The binder covers a largely helical surface on a DUF1797 family protein from Streptococcaceae. There the target's amino-terminal segment lies beside its last helix, forming a hydrophobic patch edged with acidic side chains.

Target sequence (possibly one domain of the protein): MKSHLLAIMNRLNRLVEGGDPKETYNFEREGEVMLTVSYSPEDEAFALRYPKQKDASLFDDIDLVAIEIYDMIY

Starting binder: SRSLREQIEEFLRLLFRVIIRELESEGEVFRVNEEEVEEGENILHRISRHISEEEERIIRSLFEQFFSAMRSGDIDLAPEIFRELIRELKRLL

A model of the two together, with the target as the first chain:
């Protein structure tokens, strides 16, 4: 794959298009899950769950979500 | 007016979309949209009013390198510069 950014964006788009809030993607660094992402069609927002946080954080900007994932993983 | 954090987010979103558009071109010659360069310069100008001269020089240098890489079609270098921009801009917060 030529770019990690495009891979991240493709995964986020699939979550939005799928419309299933139970569907998640794990993003890992060095074999450890650093972030779990799902999409809530009801909230029109991504839910980001960090390992140290009990509750998910909601973000509605796909570009900023992708940037955060990129920064965290790579 | 908008906070520094919001302006940094606006800046990073702009550059991110330039990268994504180039990647989605599917091998066609990428052409830098000069309106996007101008928009980036305007955002950087607003950010510069809130940071030191040294910090501005670092960010401006990376901004110029980013678009130089984009104009040359260097699909490996531009994302690396973007990652460095993320790190440097987050240090301002």

Binder helix 1 lies across target Leu5, Leu6, Asp63 and Ile67, while helix 4 meets target Ile67, Tyr70 and Asp71. All structures and substitution effects described here are computational predictions, not measurements. Each round alters the template, meaning the best binder so far, and is compared with it.

## Round 1: positions 16 and 90

Changing phenylalanine 16 to histidine and lysine 90 to arginine makes predicted binding much weaker. In the template, Phe16 of helix 1 sits among target Leu5, Met9, Asp63, Ala66 and Ile67, and Lys90 of helix 4 pairs with target Glu68 and Asp71. The variant cannot be placed reliably. Arginine keeps the charge, so polar histidine in a mostly hydrophobic site is the likelier cause.

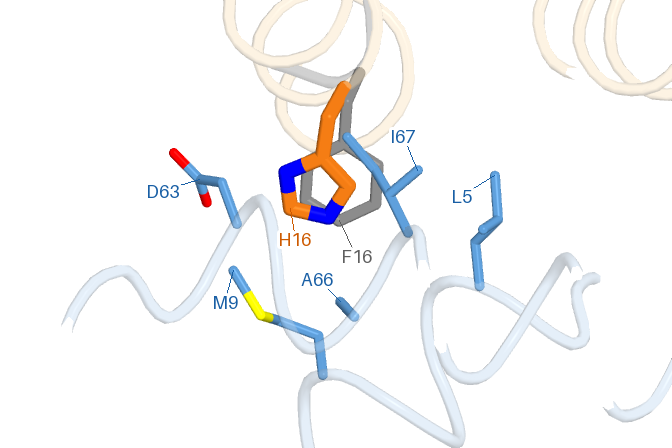
Phenylalanine 16 to histidine, overlaid on the template's pose near target Leu5, Met9 and Ile67, with the old side chain gray, the new orange and target residues blue. Each close-up shows one of several predicted models, with close polar atoms joined by dashes; the description keeps to bonds found in a majority of the models.

## Round 2: positions 9, 13 and 82

With glutamate 9 to lysine, arginine 13 to tryptophan and phenylalanine 82 to lysine, the design is expected to be a far weaker binder. No dependable pose emerges. Tryptophan cannot reproduce Arg13's salt bridge to target Asp61, and Lys82 brings charge where a ring lay against target Ile67 and Tyr70. Either could hurt, as could replacing Glu9 beside target Leu64.

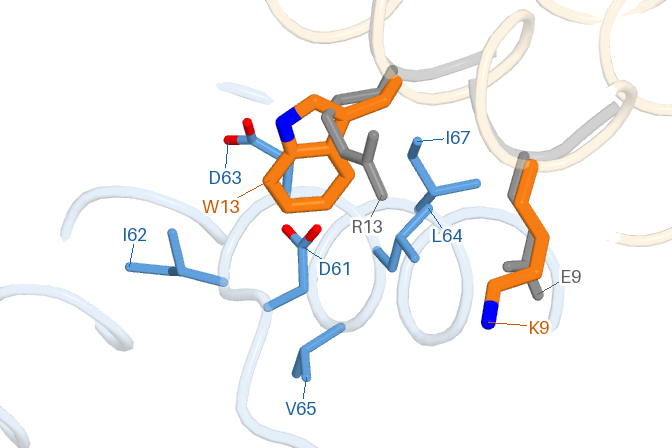
Arginine 13 to tryptophan and glutamate 9 to lysine, overlaid on the template's pose near target Asp61, Asp63 and Leu64.

## Round 3: positions 16 and 39

Phenylalanine 16 to leucine, with glutamate 39 to arginine, gives stronger predicted binding. Leu16 retains target Leu5, Asp63 and Ile67 but gives up Met9 and Ala66. Meanwhile binder Ile20 reaches target Leu6, and Phe82 reaches target Leu5. A smaller hydrophobe may let its neighbors settle closer, though Arg39, away from the interface on helix 2, could contribute indirectly. Both substitutions enter the template.

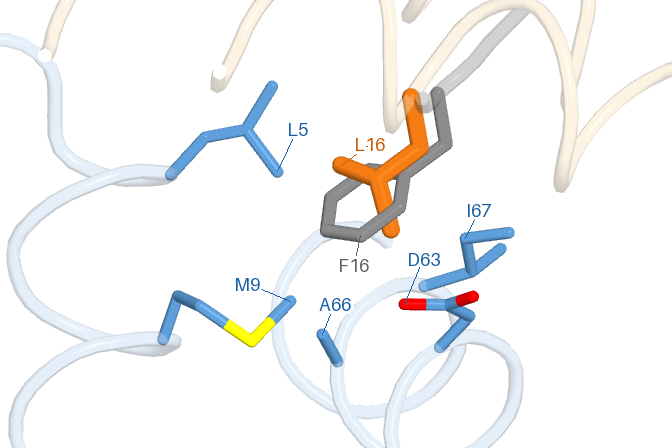
Phenylalanine 16 to leucine beside target Leu5, Asp63 and Ile67.

## Round 4: positions 16 and 19

Predicted binding is much weaker after leucine 16 to isoleucine and isoleucine 19 to phenylalanine. Both positions keep their target partners, including Leu5. On helix 4, however, Phe82 and Ile86 lose target Ile67, and Pro79 loses its backbone hydrogen bond to target Tyr70. Altered branching or added bulk on helix 1 may displace its partner helix.

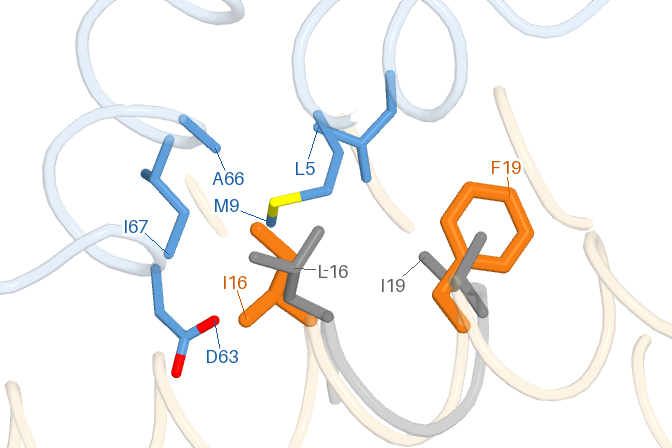
Leucine 16 to isoleucine and isoleucine 19 to phenylalanine near target Leu5 and Ile67.

## Round 5: positions 13 and 79

Arginine 13 to lysine and proline 79 to glutamate yield what is expected to be a stronger binder. Lys13 preserves the salt bridge to target Asp61 and extends its packing to target Leu64. Pro79 offered only a backbone hydrogen bond, whereas Glu79 hydrogen-bonds to target Ser3 and Tyr70, linking both target segments. Binder Arg83 also bonds to that tyrosine. Either substitution may help, and both are kept.

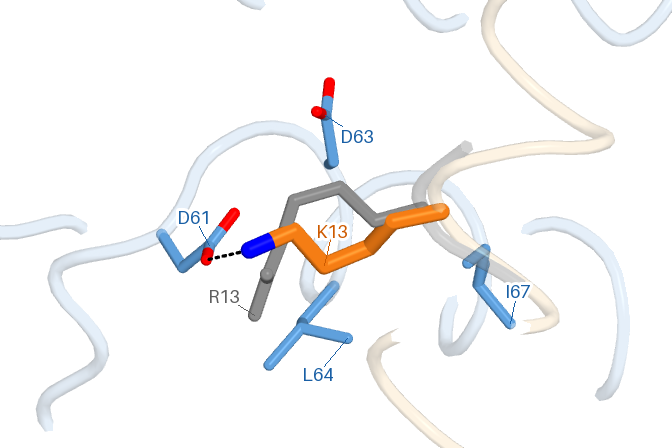
Arginine 13 to lysine beside target Asp61, Asp63 and Leu64.

## Round 6: positions 23, 76 and 90

Together, leucine 23 to lysine, aspartate 76 to glutamate and lysine 90 to isoleucine leave predicted binding far weaker. The binder's placement becomes uncertain. Leu23 covered target Ser3 and Leu6, where a charge plausibly fits poorly. Ile90 also forfeits the salt bridges to target Glu68 and Asp71, while Asp76's contact with target Met1 may be disturbed.

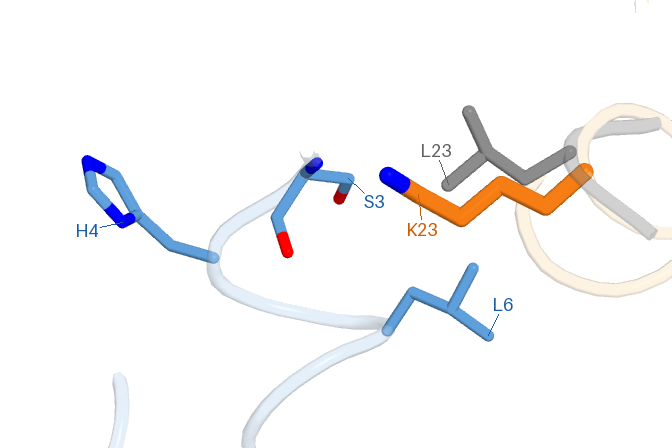
Leucine 23 to lysine, overlaid on the template's pose near target Ser3 and Leu6.

## Round 7: positions 2, 83 and 84

Arginine 2 to methionine, arginine 83 to glycine and glutamate 84 to glutamine make predicted binding stronger. Positions 2 and 84 have no lasting target contact, and Gly83 surrenders arginine's hold on target Tyr70 and Tyr74. Yet Glu79 gains hydrogen bonds to the backbone of target His4 and Leu5, and Leu12 meets target Ile67. The binder may be reseating itself, although no single substitution can be credited. All three carry forward.

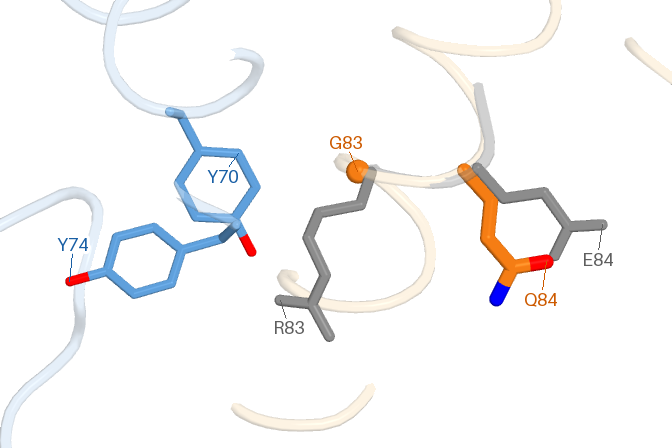
Arginine 83 to glycine and glutamate 84 to glutamine near target Tyr70 and Tyr74.

## Round 8: positions 24 and 82

A design with glutamate 24 to asparagine and phenylalanine 82 to glutamine is expected to be a weaker binder. Position 24 only grazes target Leu6 either way. Phe82 rested on target Leu5 and Ile67, but Gln82 merely brushes the leucine, which binder Ile19 also loses. Reduced hydrophobic packing is the probable explanation.

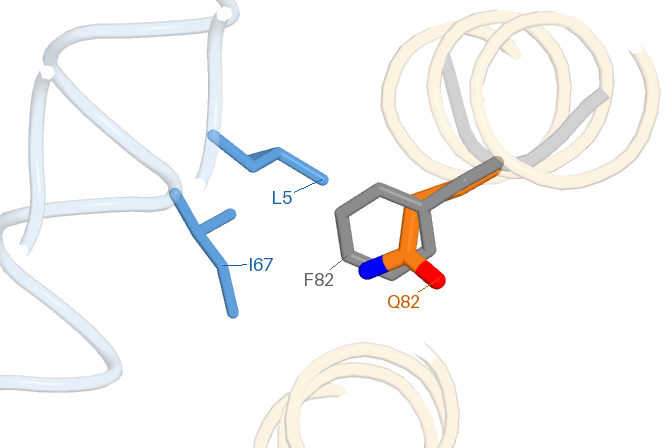
Phenylalanine 82 to glutamine beside target Leu5 and Ile67.

## Round 9: positions 17 and 76

After arginine 17 to glutamine and aspartate 76 to glutamate, predicted binding is essentially unchanged. Gln17 replaces a salt bridge to target Asp63 with a hydrogen bond, apparently an adequate exchange. Glu76 leaves target Met1 and just skims target Lys2. The template stands.

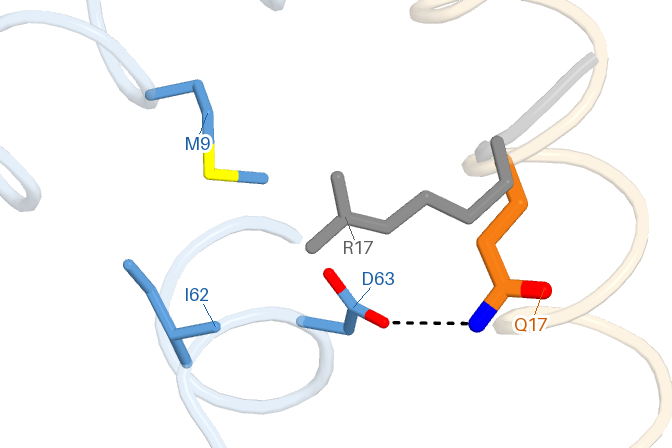
Arginine 17 to glutamine near target Met9, Ile62 and Asp63.

## Round 10: positions 17 and 87

Pairing arginine 17 to glutamine with arginine 87 to lysine leaves predicted binding about the same. Gln17 again hydrogen-bonds to target Asp63. Lys87 turns a glancing contact with target Asp71 into a salt bridge, but the pair brings no net benefit and is not kept.

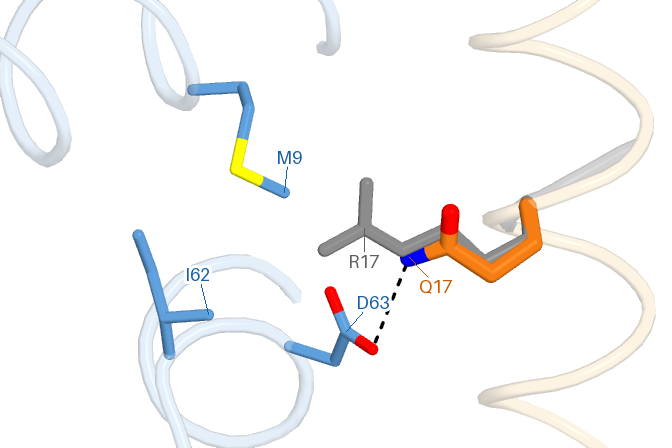
Arginine 17 to glutamine beside target Ile62 and Asp63.

## Round 11: positions 12 and 17

Leucine 12 to isoleucine plus arginine 17 to asparagine produces much weaker predicted binding. Asparagine, shorter than arginine or glutamine, scarcely reaches target Asp63, suggesting that length matters more than charge here. Ile12 still meets target Ile67, but binder Phe82 no longer does, so disturbed packing may share the blame.

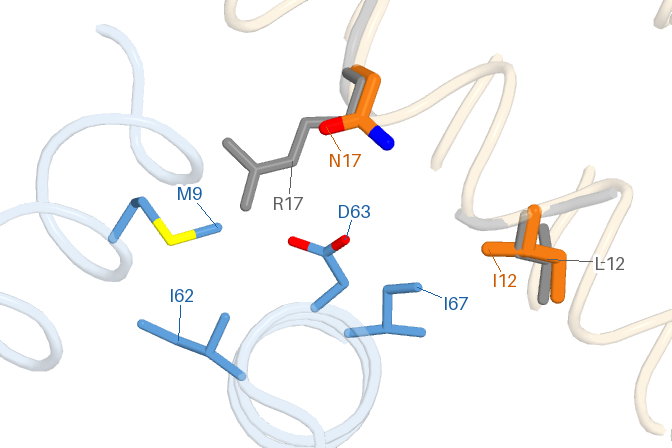
Arginine 17 to asparagine and leucine 12 to isoleucine near target Asp63 and Ile67.

## Round 12: positions 23 and 90

The design carrying leucine 23 to valine and lysine 90 to asparagine is expected to be a stronger binder. Val23 keeps target Ser3 and Leu6 and adds Met1. Binder Ile75 also reaches that methionine, and Phe82 regains target Tyr70. Asn90 abandons the salt bridges to target Glu68 and Asp71, so these appear dispensable. Closer packing around the target's amino terminus may explain the gain. Both substitutions join the template.

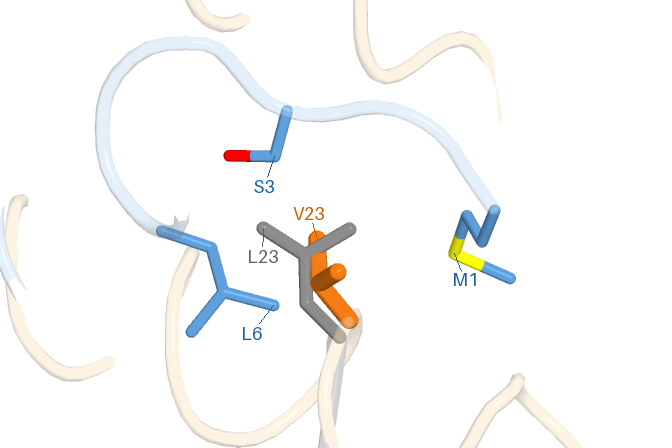
Leucine 23 to valine beside target Met1, Ser3 and Leu6.

## Round 13: positions 9, 83 and 87

Predicted binding becomes far weaker with glutamate 9 to aspartate, glycine 83 to leucine and arginine 87 to methionine. No trustworthy pose remains. Shortening Glu9 may cost its packing against target Leu64. Gly83 and Arg87 had only marginal contacts, around target Tyr70, Asp71 and Tyr74, so the old contacts leave the cause unclear.

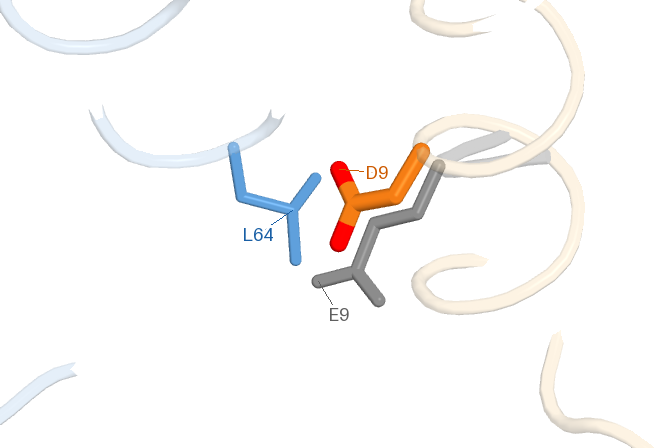
Glutamate 9 to aspartate beside target Leu64.

## Round 14: positions 42 and 83

Asparagine 42 to arginine and glycine 83 to leucine make no appreciable difference to predicted binding. Position 42, on helix 2, stays clear of the target. Leu83 now lies against target Tyr70 and Tyr74, and binder Arg87 bonds to target Asp71, without overall gain. Leucine is thus tolerated, pointing toward positions 9 or 87 in the previous round. The template is retained.

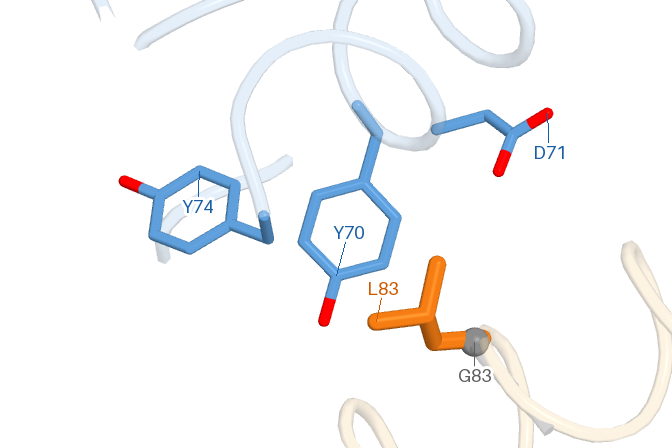
Glycine 83 to leucine beside target Tyr70, Asp71 and Tyr74.

## Round 15: positions 9, 27 and 79

With glutamate 9 to leucine, glycine 27 to valine and glutamate 79 to asparagine, predicted binding is much weaker. The pose is unresolved. Shorter, neutral asparagine may miss Glu79's hydrogen bonds to target Ser3 and the backbone of His4 and Leu5. Valine could also strain the binder loop near target Met1, and position 9 again changes beside target Leu64.

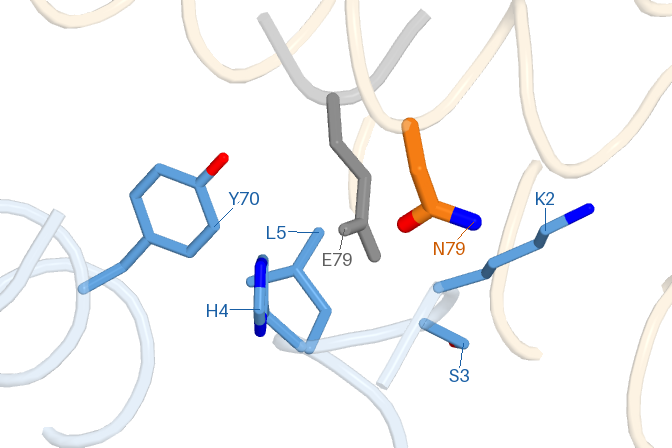
Glutamate 79 to asparagine near target Ser3, His4, Leu5 and Tyr70.

## Round 16: positions 13 and 79

Lysine 13 to glutamine and glutamate 79 to lysine give an expected binder that is far weaker. It has no convincing placement. Gln13 removes the charge facing target Asp61. Lys79 cannot accept hydrogen bonds from the backbone of target His4 and Leu5, where the start of a helix generally favors negative charge.

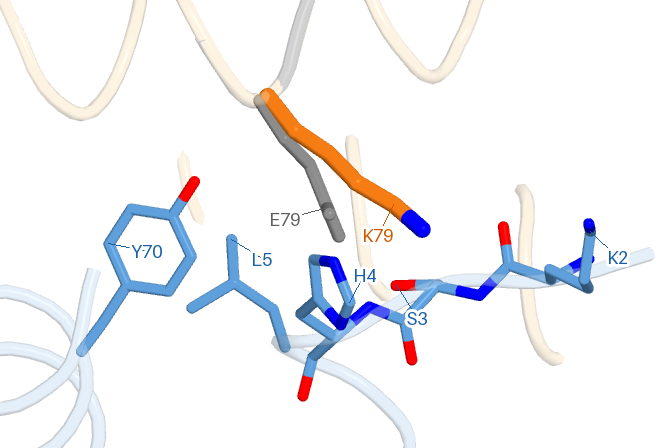
Glutamate 79 to lysine, overlaid on the template's pose near target Ser3, His4 and Leu5.

## Round 17: positions 16, 75 and 79

Much weaker predicted binding follows leucine 16 to arginine, isoleucine 75 to leucine and glutamate 79 to methionine. The arrangement of the complex is uncertain. Arg16 brings charge against target Leu5, and Met79 lacks the carboxylate that bonded near target Ser3. Both seem more disruptive than the conservative change beside target Met1.

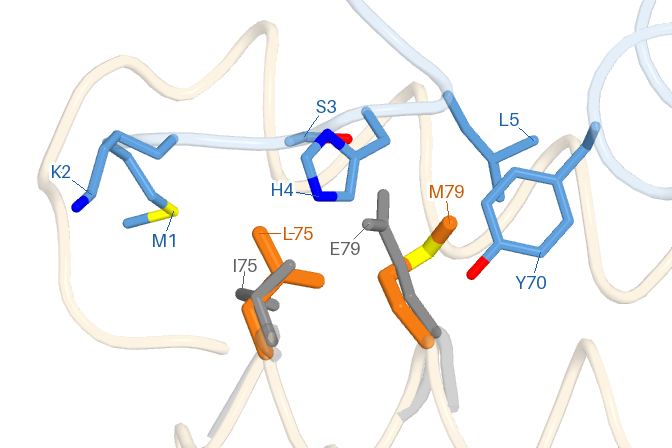
Glutamate 79 to methionine and isoleucine 75 to leucine, overlaid on the template's pose near target Met1, Ser3 and Leu5.

## Round 18: positions 12 and 79

Leucine 12 to valine with glutamate 79 to serine is expected to make a much weaker binder. No reliable pose is found. Both side chains shrink, so valine may fall short of target Ile67, and serine of target Ser3 and the neighboring backbone.

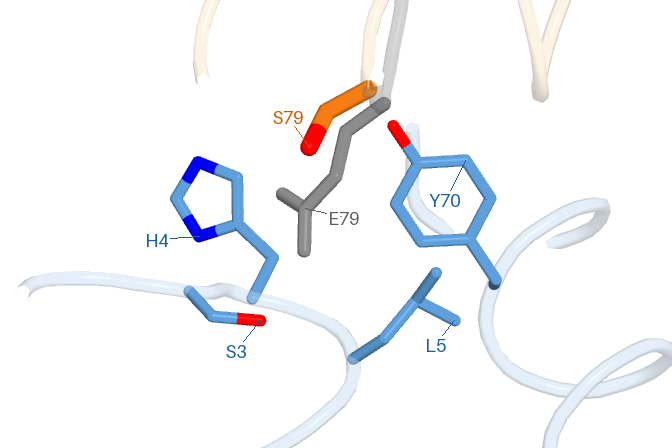
Glutamate 79 to serine, overlaid on the template's pose near target Ser3, His4 and Leu5.

## What the target asks of a binder

The best design is the template from round 12, which combines the substitutions of rounds 3, 5, 7 and 12. Its predicted binding is much stronger than the starting binder's, and its interface is modelled with confidence.

Final binder: SMSLREQIEEFLKLLLRVIIREVESEGEVFRVNEEEVERGENILHRISRHISEEEERIIRSLFEQFFSAMRSGDIDLAEEIFGQLIRELNRLL

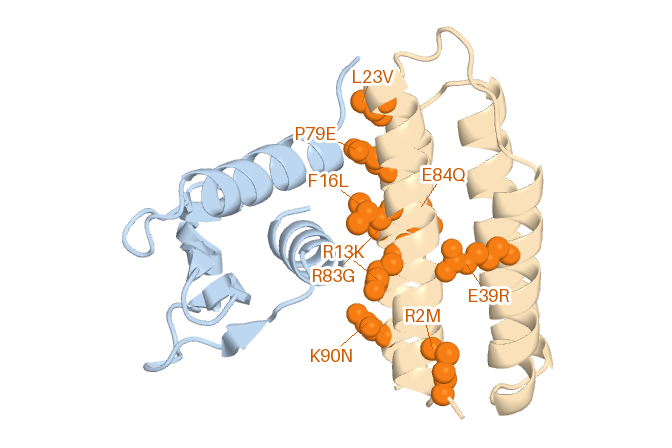
The final complex, with the target pale blue, the binder pale orange and side chains that differ from the start shown as orange spheres.

The predictions favor hydrophobic cover over target Met1, Leu5, Leu6, Ile67 and Tyr70, supplied by binder Leu12, Leu16, Ile19, Ile20, Val23, Ile75, Phe82 and Ile86. Shape appears to matter, with leucine suiting position 16, valine 23 and an aromatic ring 82.

Around this core, they favor binder Glu79 against target Ser3 and the adjoining backbone, Lys13 facing target Asp61, and a long hydrogen-bond donor, arginine or glutamine, at 17 for target Asp63. Glu9 is best retained beside target Leu64. Binder positions 83 and 90 are more permissive and need no charge.

They disfavor polar or charged residues at binder positions 16, 23 and 82, shortening 17, and replacing Glu79 once its hydrogen bonds are established. Because substitutions always come in groups, each preference remains an inference.